# Fitting an antibody to a barstar domain protein

How can an antibody grip a surface where acidic side chains lie among aromatic rings and other greasy groups? Covering the greasy parts is favorable, but burying a charge without a partner is costly. That is the problem posed by this barstar (barnase inhibitor) domain-containing protein from Bacteroidales. All structures and outcomes here are computed rather than measured, and real binding may differ.

Target: MIDFYNEELGISFSLEYNEFDILKPIFDEFHRKTGLSIDEYGDTRLIIDNLSLIKNIAIDFGNQETYKNTRVLIQSFIRNLETITKGGYYFLVTGD

Starting antibody Fv: VH: QVQLVQSGAEVKKPGASVKVSCKASGYTSRKLLINWMRQAPGQGLEWMGWIVARLGLIKYADKFQGRVTFTLDTSISTAYMELSRLRSDDTAVYYCARGRFPPSPISYWGQGTLVTVSS VL: DVVMTQSPLSLPVTLGQPASISCRSSQSLLDINGNYRLHWYLQKPGQSPQLLIYKASNRASGVPDRFSGSGSGTDFTLKISRVEAEDVGVYYCMQNLQHPSTFGQGTKLEIK

The predicted pose of the binder on its target:
Amino acid sequence: MIDFYNEELGISFSLEYNEFDILKPIFDEFHRKTGLSIDEYGDTRLIIDNLSLIKNIAIDFGNQETYKNTRVLIQSFIRNLETITKGGYYFLVTGD
Amino acid sequence: QVQLVQSGAEVKKPGASVKVSCKASGYTSRKLLINWMRQAPGQGLEWMGWIVARLGLIKYADKFQGRVTFTLDTSISTAYMELSRLRSDDTAVYYCARGRFPPSPISYWGQGTLVTVSS
Amino acid sequence: DVVMTQSPLSLPVTLGQPASISCRSSQSLLDINGNYRLHWYLQKPGQSPQLLIYKASNRASGVPDRFSGSGSGTDFTLKISRVEAEDVGVYYCMQNLQHPSTFGQGTKLEIK
């Protein structure tokens, strides 16, 4: 699993590896915009602005016809991001 | 298959420090999380905090901030809890317990280490 | 901090009879994955705590099916359908939704 963890509040959500793979175009666009990669086999430290950008990218991809078959997963991911970012500043994304 | 073996009982004077070790055996992962708890004689359980391997992430309960230090030696899979400026009300059994990061239900507890602080 | 309140604190029970322990949290324990981050432990005399129930209702490995957990939101219950002598000890509820993790005061179960 890849876990998104709020360091201050101690709340988290997870993506199964197959879900991470489906969402990979979002993480690729995040990398293109920032140079940051989410390491599915390591740890990535992020700040609130990074997660806000990932959320905005997810919203844009979810609005595209190309991604209609994955829209439910994208919307779930957006809701999870909104929940985990309601407070705090520092986040960890951890893989195995 | 995970086992946690703690160091032996200690008797300390007020003002001293104590360092309790907790060796994890069996399979370990990058997400190894070691909780520390204590239990004063005849009392309930109190969470002291946790440390995560390979993340540099440590959480201390506010009550212990400034007196407790968690460390982890990954080469020997051993966590340490050091409590300084000991007082008589620090007399307790200290437990380590293994979890996963993000914090999972705690299922594997060490045998406990009695620390007695007396003049 | 999330306050965990157990009742009763002392529970004498006749062998073979049911027992029930309540745990109330000062706020909802529902996480974003839809799980209640409420867990039950038994500390038998002279032993370390052992996990009985995790995420409100799931029995840990090796726990007899006479133990069950239920509840939602802020109200949780541990039930033992028929108490046996080996069930003697102190029962704790614990939340790990928010830092710091917190335990209830404990419920001492005794055979009367």
């Amino acid at each position: 699993m890849i876990d998104f963890y709020n360091e201050e509040l101690g709340i988290s959500f997870s993506l199964e590896y197959n879900e991470f793979d489906i969402l990979k175009p979002i993480f690729d666009e995040f990398h293109r915009k920032t140079g940051l990669s989410i390491d599915e086999y390591g740890d990535t430290r992020l700040i609130i602005d990074n997660l806000s950008l990932i959320k905005n990218i997810a919203i844009d991809f979810g609005n595209q016809e190309t991604y209609k078959n994955t829209r439910v997963l994208i919307q779930s991911f957006i809701r999870n991001l909104e929940t985990i970012t309601k407070g705090g500043y520092y986040f960890l994304v951890t893989g195995d | 298959q995970v086992q946690l073996v703690q160091s032996g009982a200690e008797v300390k004077k007020p003002g001293a420090s104590v360092k309790v070790s907790c060796k994890a055996s069996g399979y370990t992962s990058r997400k190894l999380l070691i909780n520390w708890m204590r239990q004063a004689p005849g009392q309930g359980l109190e969470w002291m905090g946790w440390i995560v391997a390979r993340l540099g992430l440590i959480k201390y309960a506010d009550k212990f901030q400034g007196r407790v230090t968690f460390t982890l030696d990954t080469s020997i899979s051993t966590a340490y809890m050091e409590l300084s400026r000991l007082r008589s009300d620090d007399t307790a059994v200290y437990y380590c317990a293994r979890g996963r990061f993000p914090p999972s239900p705690i299922s594997y507890w060490g045998q406990g280490t009695l620390v007695t602080v007396s003049s | 901090d999330v306050v965990m309140t157990q009742s009763p604190l002392s529970l004498p029970v006749t062998l073979g009879q049911p027992a029930s322990i309540s745990c109330r949290s000062s706020q909802s324990l529902l996480d974003i994955n839809g799980n209640y981050r409420l867990h039950w432990y038994l500390q038998k005399p002279g032993q370390s705590p052992q996990l009985l129930i995790y995420k409100a209702s799931n029995r840990a490995s090796g726990v007899p099916d006479r133990f069950s957990g239920s509840g939602s939101g802020t109200d949780f219950t541990l039930k033992i359908s028929r108490v046996e002598a080996e069930d003697v000890g102190v029962y704790y509820c614990m939340q790990n939704l928010q830092h710091p993790s917190t335990f209830g005061q404990g419920t001492k179960l005794e055979i009367k």

Numbering is sequential along each chain. Antibody residues carry VH or VL; the others belong to the target.

## VH P102Y

Problem: VH Pro102, in CDR-H3, rests against Asp3, Tyr5 and Ser12. What does tyrosine do here?

Solution: It is predicted to diminish binding sharply, and no reliable pose emerges. The site may need proline's compactness or rigidity.

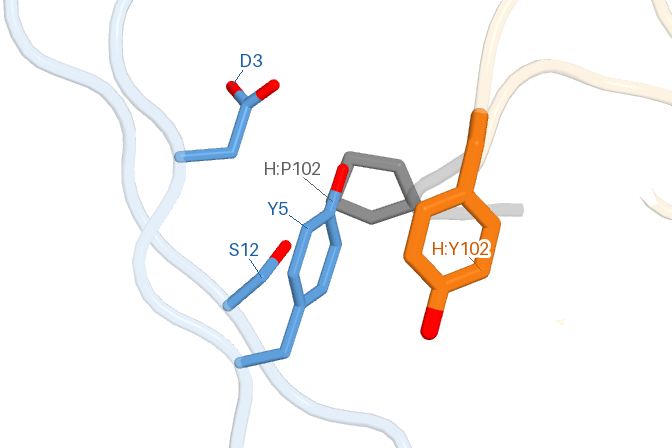
VH P102Y is shown by Asp3, Tyr5 and Ser12, with the old side chain gray, the new orange and target residues blue. Only one of the repeated predictions is pictured each time, with dashes for its possible hydrogen bonds; a bond that most other predictions lack is treated as absent in the text.

## VH W50L/K59N/P102R

Problem: In CDR-H2, VH Trp50 contacts Tyr5 and VH Lys59 grazes Glu7. How do leucine and asparagine fare, with arginine replacing VH Pro102?

Solution: The variant scores far below the start and cannot be placed confidently. Losing the proline again is one possible cause.

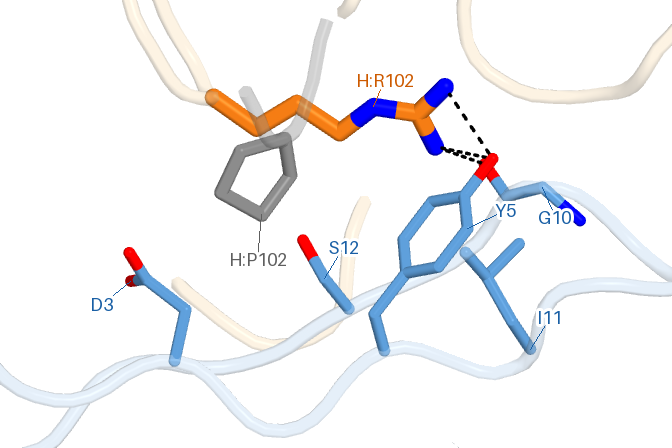
VH P102R appears with Asp3, Tyr5 and Ser12.

## VH L57G/F101L/P102Y

Problem: VH Leu57 skims Tyr5, Glu7 and Leu92, while VH Phe101 covers Tyr5, Leu92 and Thr94. What if they shrink to glycine and leucine alongside VH P102Y?

Solution: This badly underperforms in silico, with no dependable pose. The smaller side chains fail to rescue the tyrosine.

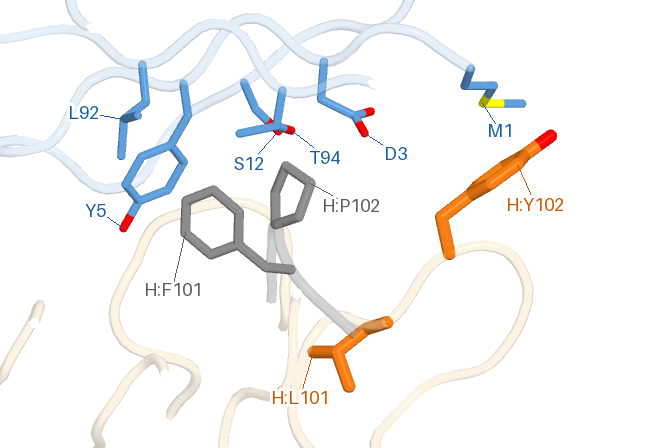
VH F101L/P102Y is laid onto the earlier pose, near Asp3, Tyr5 and Leu92.

## VL L97Y/Q98A/H99Y

Problem: In CDR-L3, VL Leu97 brushes Leu9, Gly10 and Ile11, VL Gln98 brushes Leu9, and VL His99 hydrogen-bonds to Tyr5. Do two tyrosines flanking an alanine suit this loop?

Solution: They are expected to reduce affinity greatly. The pose is uncertain, so crowding is only a guess.

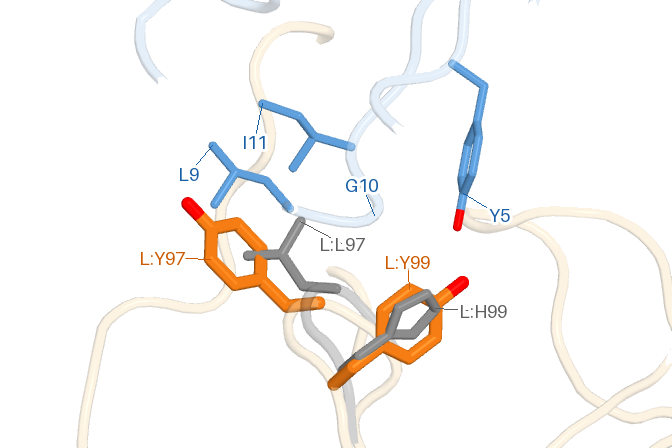
VL L97Y/H99Y is overlaid on the earlier pose, beside Tyr5, Leu9, Gly10 and Ile11.

## VL N33E

Problem: VL Asn33, in CDR-L1, lightly touches Ser12, Phe13 and Ser14. What does glutamate change?

Solution: It is predicted to boost binding and is carried forward. VL Glu33 lies against Phe13 and hydrogen-bonds to the Ser14 backbone, probably thanks to its longer reach. That apparently outweighs the Tyr5 contacts lost by VH Pro103 and VL His99.

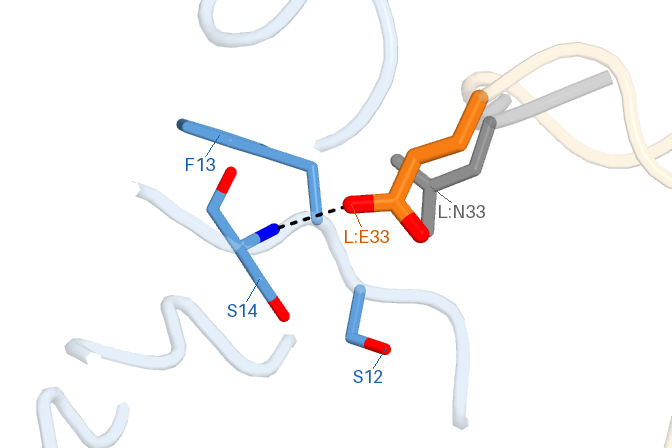
VL N33E is drawn with Ser12, Phe13 and Ser14.

## VL I32N

Problem: VL Ile32 nestles against Ser12, Phe13 and Thr83. Can polar asparagine take its place?

Solution: It scores below the best design so far. Asparagine keeps Thr83 and bonds to the Ser12 backbone, but VL Glu33 loses its hold on Phe13 and Ser14, a likely cost.

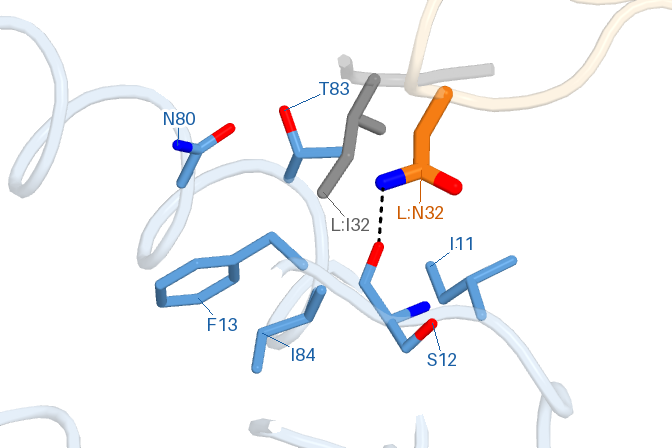
VL I32N is shown among Ser12, Phe13 and Thr83.

## VH L33A/L55F and VL I32V

Problem: VH Leu33 has no steady contact, while VH Leu55 touches Thr94 and hydrogen-bonds through its backbone to Arg45. What if they become alanine and phenylalanine, with valine replacing VL Ile32?

Solution: The combination underperforms in silico. VH Phe55 meets Asp43, Leu92 and Thr94, and VL Val32 keeps Phe13 and Thr83. VH Lys31 loses Thr94, but this variant alone cannot assign blame.

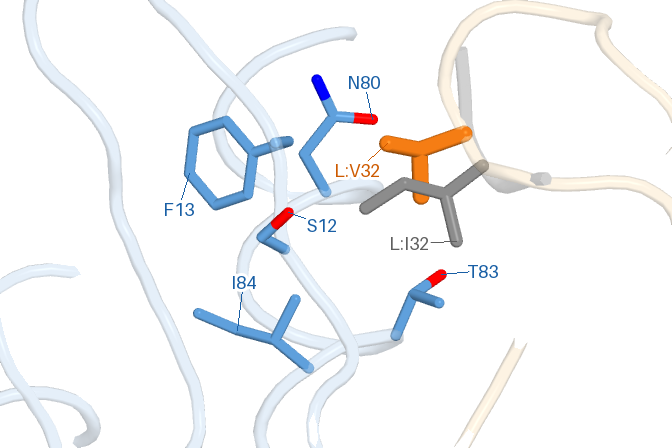
VL I32V appears beside Ser12, Phe13 and Thr83.

## VH L32Y/L33M and VL E33N

Problem: VH Leu32 and VH Leu33 lack stable contacts, whereas VL Glu33 holds Phe13 and Ser14. How do tyrosine, methionine and asparagine, respectively, compare?

Solution: They are expected to reduce affinity. Neither new VH residue engages the target. VL Asn33 keeps Phe13 but drops the Ser14 bond, which plausibly contributes.

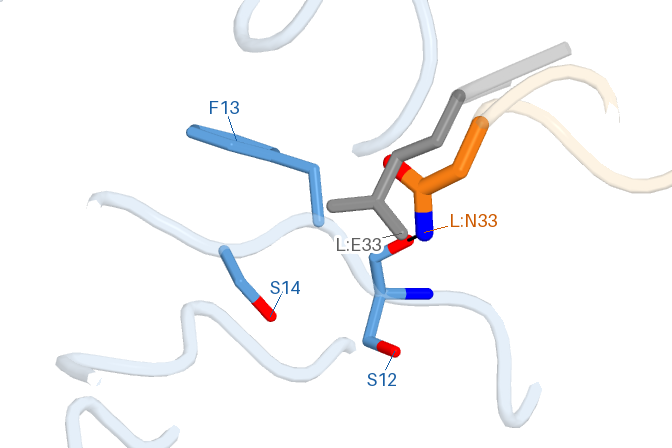
VL E33N is pictured with Ser12, Phe13 and Ser14.

## VH F101W

Problem: VH Phe101 now sits against Tyr5 and Leu92. How does tryptophan fare?

Solution: It scores far below the best design so far, without a convincing pose. The space may be too tight for a double ring.

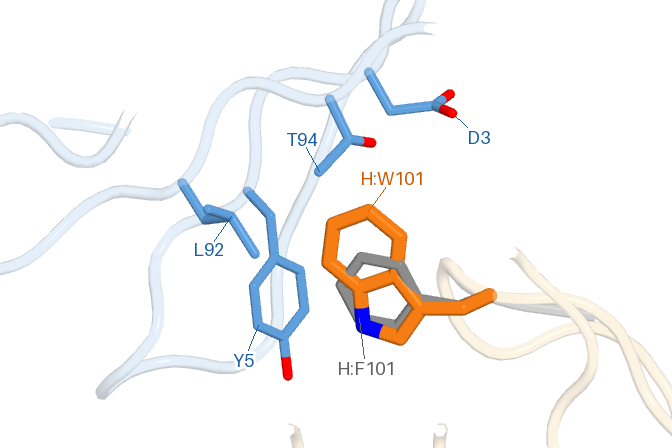
VH F101W is drawn with Asp3, Tyr5, Leu92 and Thr94.

## VL I32Y

Problem: Does tyrosine suit the spot VL Ile32 fills by Ser12, Phe13 and Thr83?

Solution: The edit is predicted to diminish binding. Tyrosine keeps those partners, but VL Glu33 loses Phe13 and Ser14, perhaps because the ring shifts the loop.

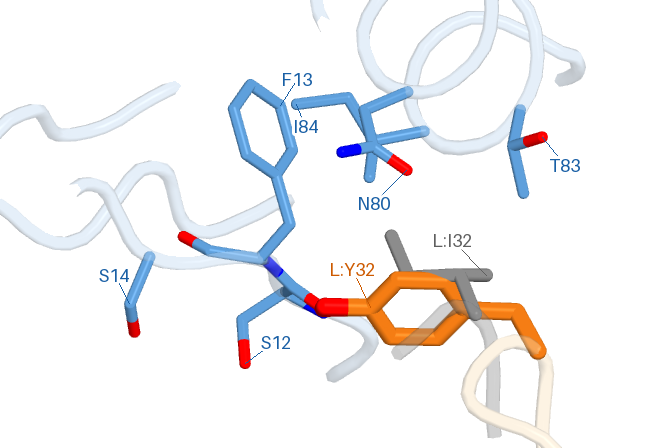
VL I32Y appears near Phe13, Ser14 and Thr83.

## VH L33A and VL I32V

Problem: VH Leu33 has no lasting partner, and VL Ile32 touches Ser12, Phe13 and Thr83. What if only these two are trimmed, to alanine and valine?

Solution: The pair outperforms in silico, and both edits stay. Valine retains Phe13 and Thr83. Although VH Lys31 releases Thr94, VH Arg30 bonds to it, VH Trp50 gains Tyr5 and VH Leu55 gains Leu92, suggesting that the antibody resettles. The earlier variant with this pair differs only by VH L55F, marking that edit as its liability.

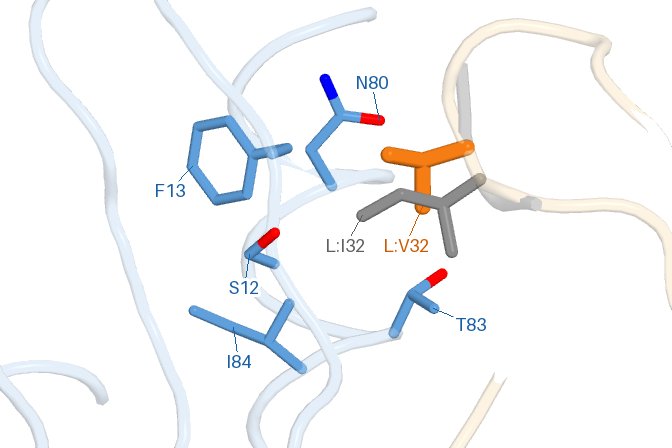
VL I32V is shown with Phe13, Asn80 and Thr83.

## VH L55F/P102I

Problem: VH Leu55 contacts Arg45 and Leu92, and VH Pro102 leans on Asp3. What do phenylalanine and isoleucine bring?

Solution: They are expected to reduce affinity steeply, and the pose becomes unreliable. Both positions have resisted change before, so either could be responsible.

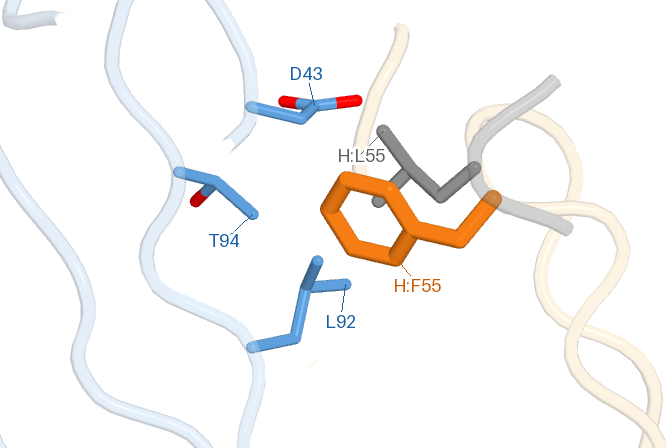
VH L55F is pictured beside Asp43, Leu92 and Thr94.

## VH W50L/P103W and VL Q98L

Problem: VH Trp50 and VH Pro103 press on Tyr5, while VL Gln98 grazes Leu9, Ile11 and Lys86. What happens with leucine, tryptophan and leucine, respectively?

Solution: The variant underperforms heavily in silico. No trustworthy pose explains why, though disturbed packing around Tyr5 is plausible.

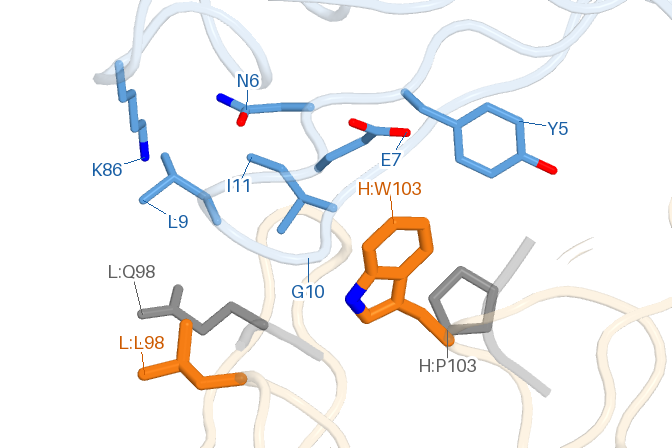
VH P103W and VL Q98L appear with Tyr5, Leu9, Ile11 and Lys86.

## VH L55V and VL Q98F

Problem: VH Leu55 meets Arg45 and Leu92, and VL Gln98 skims Leu9, Ile11 and Lys86. How do valine and phenylalanine compare?

Solution: They score far below the best design so far. Phenylalanine contacts Ile11, while valine keeps Leu92 without the Arg45 bond. VH Arg30 also loses Thr94, yet the contacts hardly explain so large a drop.

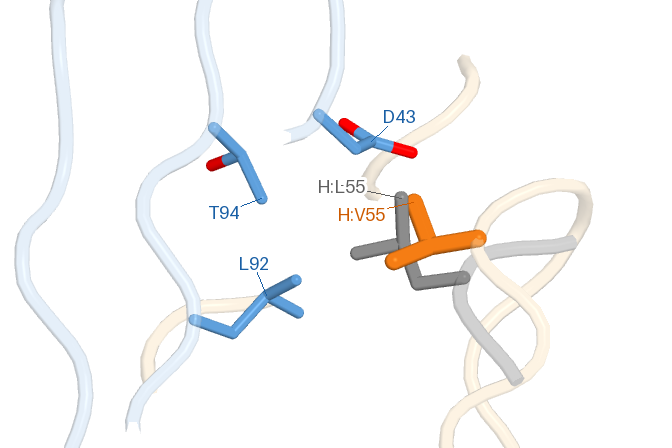
VH L55V is drawn near Asp43, Leu92 and Thr94.

## VH R30G/L57F

Problem: VH Arg30, in CDR-H1, forms a salt bridge with Asp43 and bonds to Thr94 and the Gly95 backbone. VH Leu57 covers Tyr5, Glu7 and Leu92. What if they become glycine and phenylalanine?

Solution: This is predicted to diminish binding severely, leaving no credible pose. Glycine cannot form the salt bridge, although phenylalanine may share the blame.

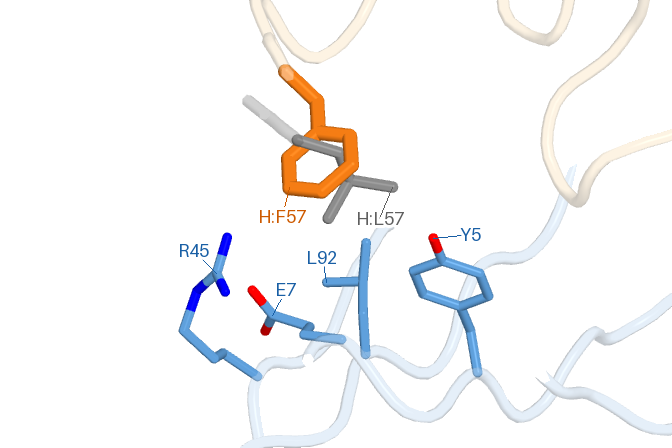
VH L57F is shown among Tyr5, Glu7, Arg45 and Leu92.

## VL V32S

Problem: VL Val32 rests on Phe13 and Thr83. What does small, polar serine do?

Solution: It scores about the same, so valine stays. A new hydrogen bond to the Ser12 backbone may offset the lost packing.

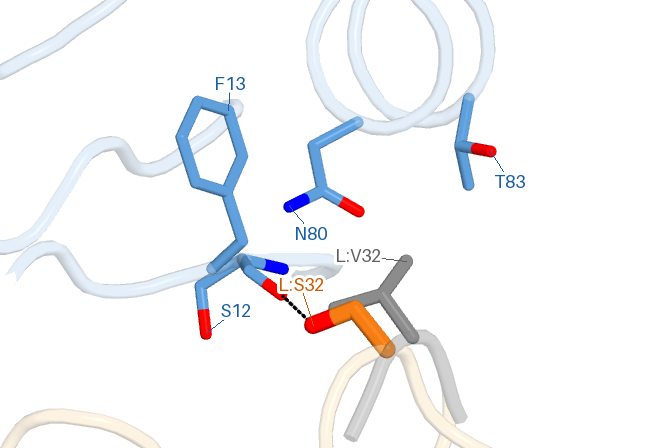
VL V32S appears with Ser12, Phe13, Asn80 and Thr83.

## VH L57K and VL H99F/P100T

Problem: VH Leu57 touches Tyr5, Glu7 and Leu92. VL His99 bonds to Tyr5 and the Leu9 backbone and lies along Leu9 and Gly10, while VL Pro100 has no steady partner. How do lysine, phenylalanine and threonine fare?

Solution: Together they are expected to enhance affinity, and all are kept. VH Lys57 forms a salt bridge with Glu7, VL Phe99 spreads over Glu8, Leu9 and Gly10, and VL Thr100 makes no stable contact. VH Lys31 gains backbone partners at Met1 and Thr94, though VH Trp50 leaves Tyr5. Charge pairing and packing may both help, but no edit is isolated.

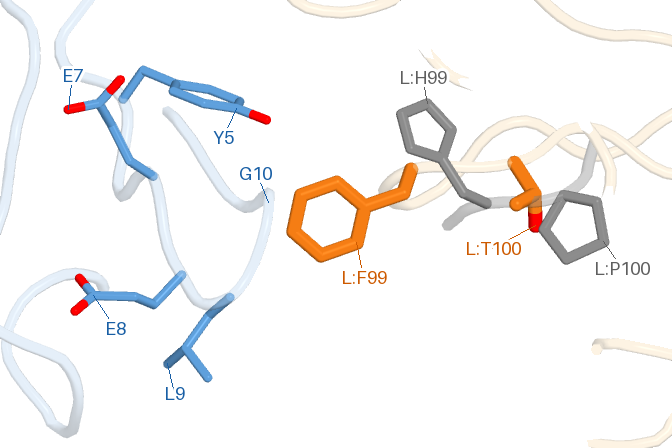
VL H99F/P100T is shown near Glu8, Leu9 and Gly10, with the old binder laid onto the new pose.

## What this target wants

The overall best design carries VH L33A/L57K and VL I32V/N33E/H99F/P100T. It scores far above the start, with a moderately confident predicted interface.

Final sequence: VH: QVQLVQSGAEVKKPGASVKVSCKASGYTSRKLAINWMRQAPGQGLEWMGWIVARLGKIKYADKFQGRVTFTLDTSISTAYMELSRLRSDDTAVYYCARGRFPPSPISYWGQGTLVTVSS VL: DVVMTQSPLSLPVTLGQPASISCRSSQSLLDVEGNYRLHWYLQKPGQSPQLLIYKASNRASGVPDRFSGSGSGTDFTLKISRVEAEDVGVYYCMQNLQFTSTFGQGTKLEIK

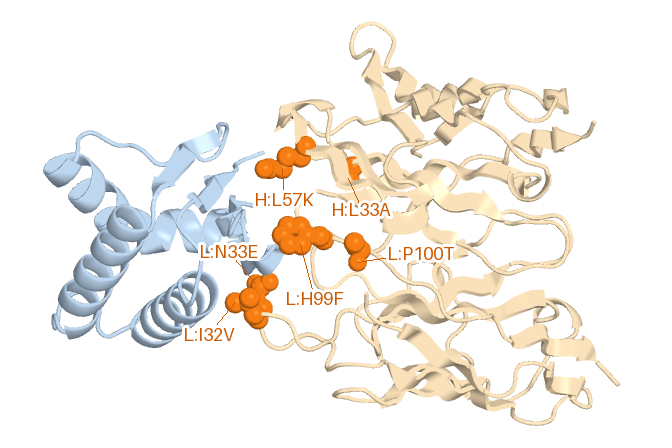
The final complex shows the target pale blue, the binder pale orange and the changed side chains as orange spheres.

The predictions favor positive charges facing the target's acids: VH Arg30 at Asp43, VH Lys31 at Asp3 and Asp96, VH Lys57 at Glu7, and VH Arg100 at Asp3. They also favor closely sized nonpolar groups, with VH Leu55 on Leu92 and Thr94, and VH Phe101 and VH Pro102 on Tyr5.

On the light chain, they favor VL Glu33 reaching the Ser14 backbone, beside a small residue such as valine or serine at VL position 32. VL Gln98 and VL Phe99 cover the stretch from Glu8 to Ile11.

The edits to avoid, by these predictions, are bulkier side chains at VH positions 55, 101 and 102, anything that dislodges VL Glu33, and probably the removal of VH Arg30.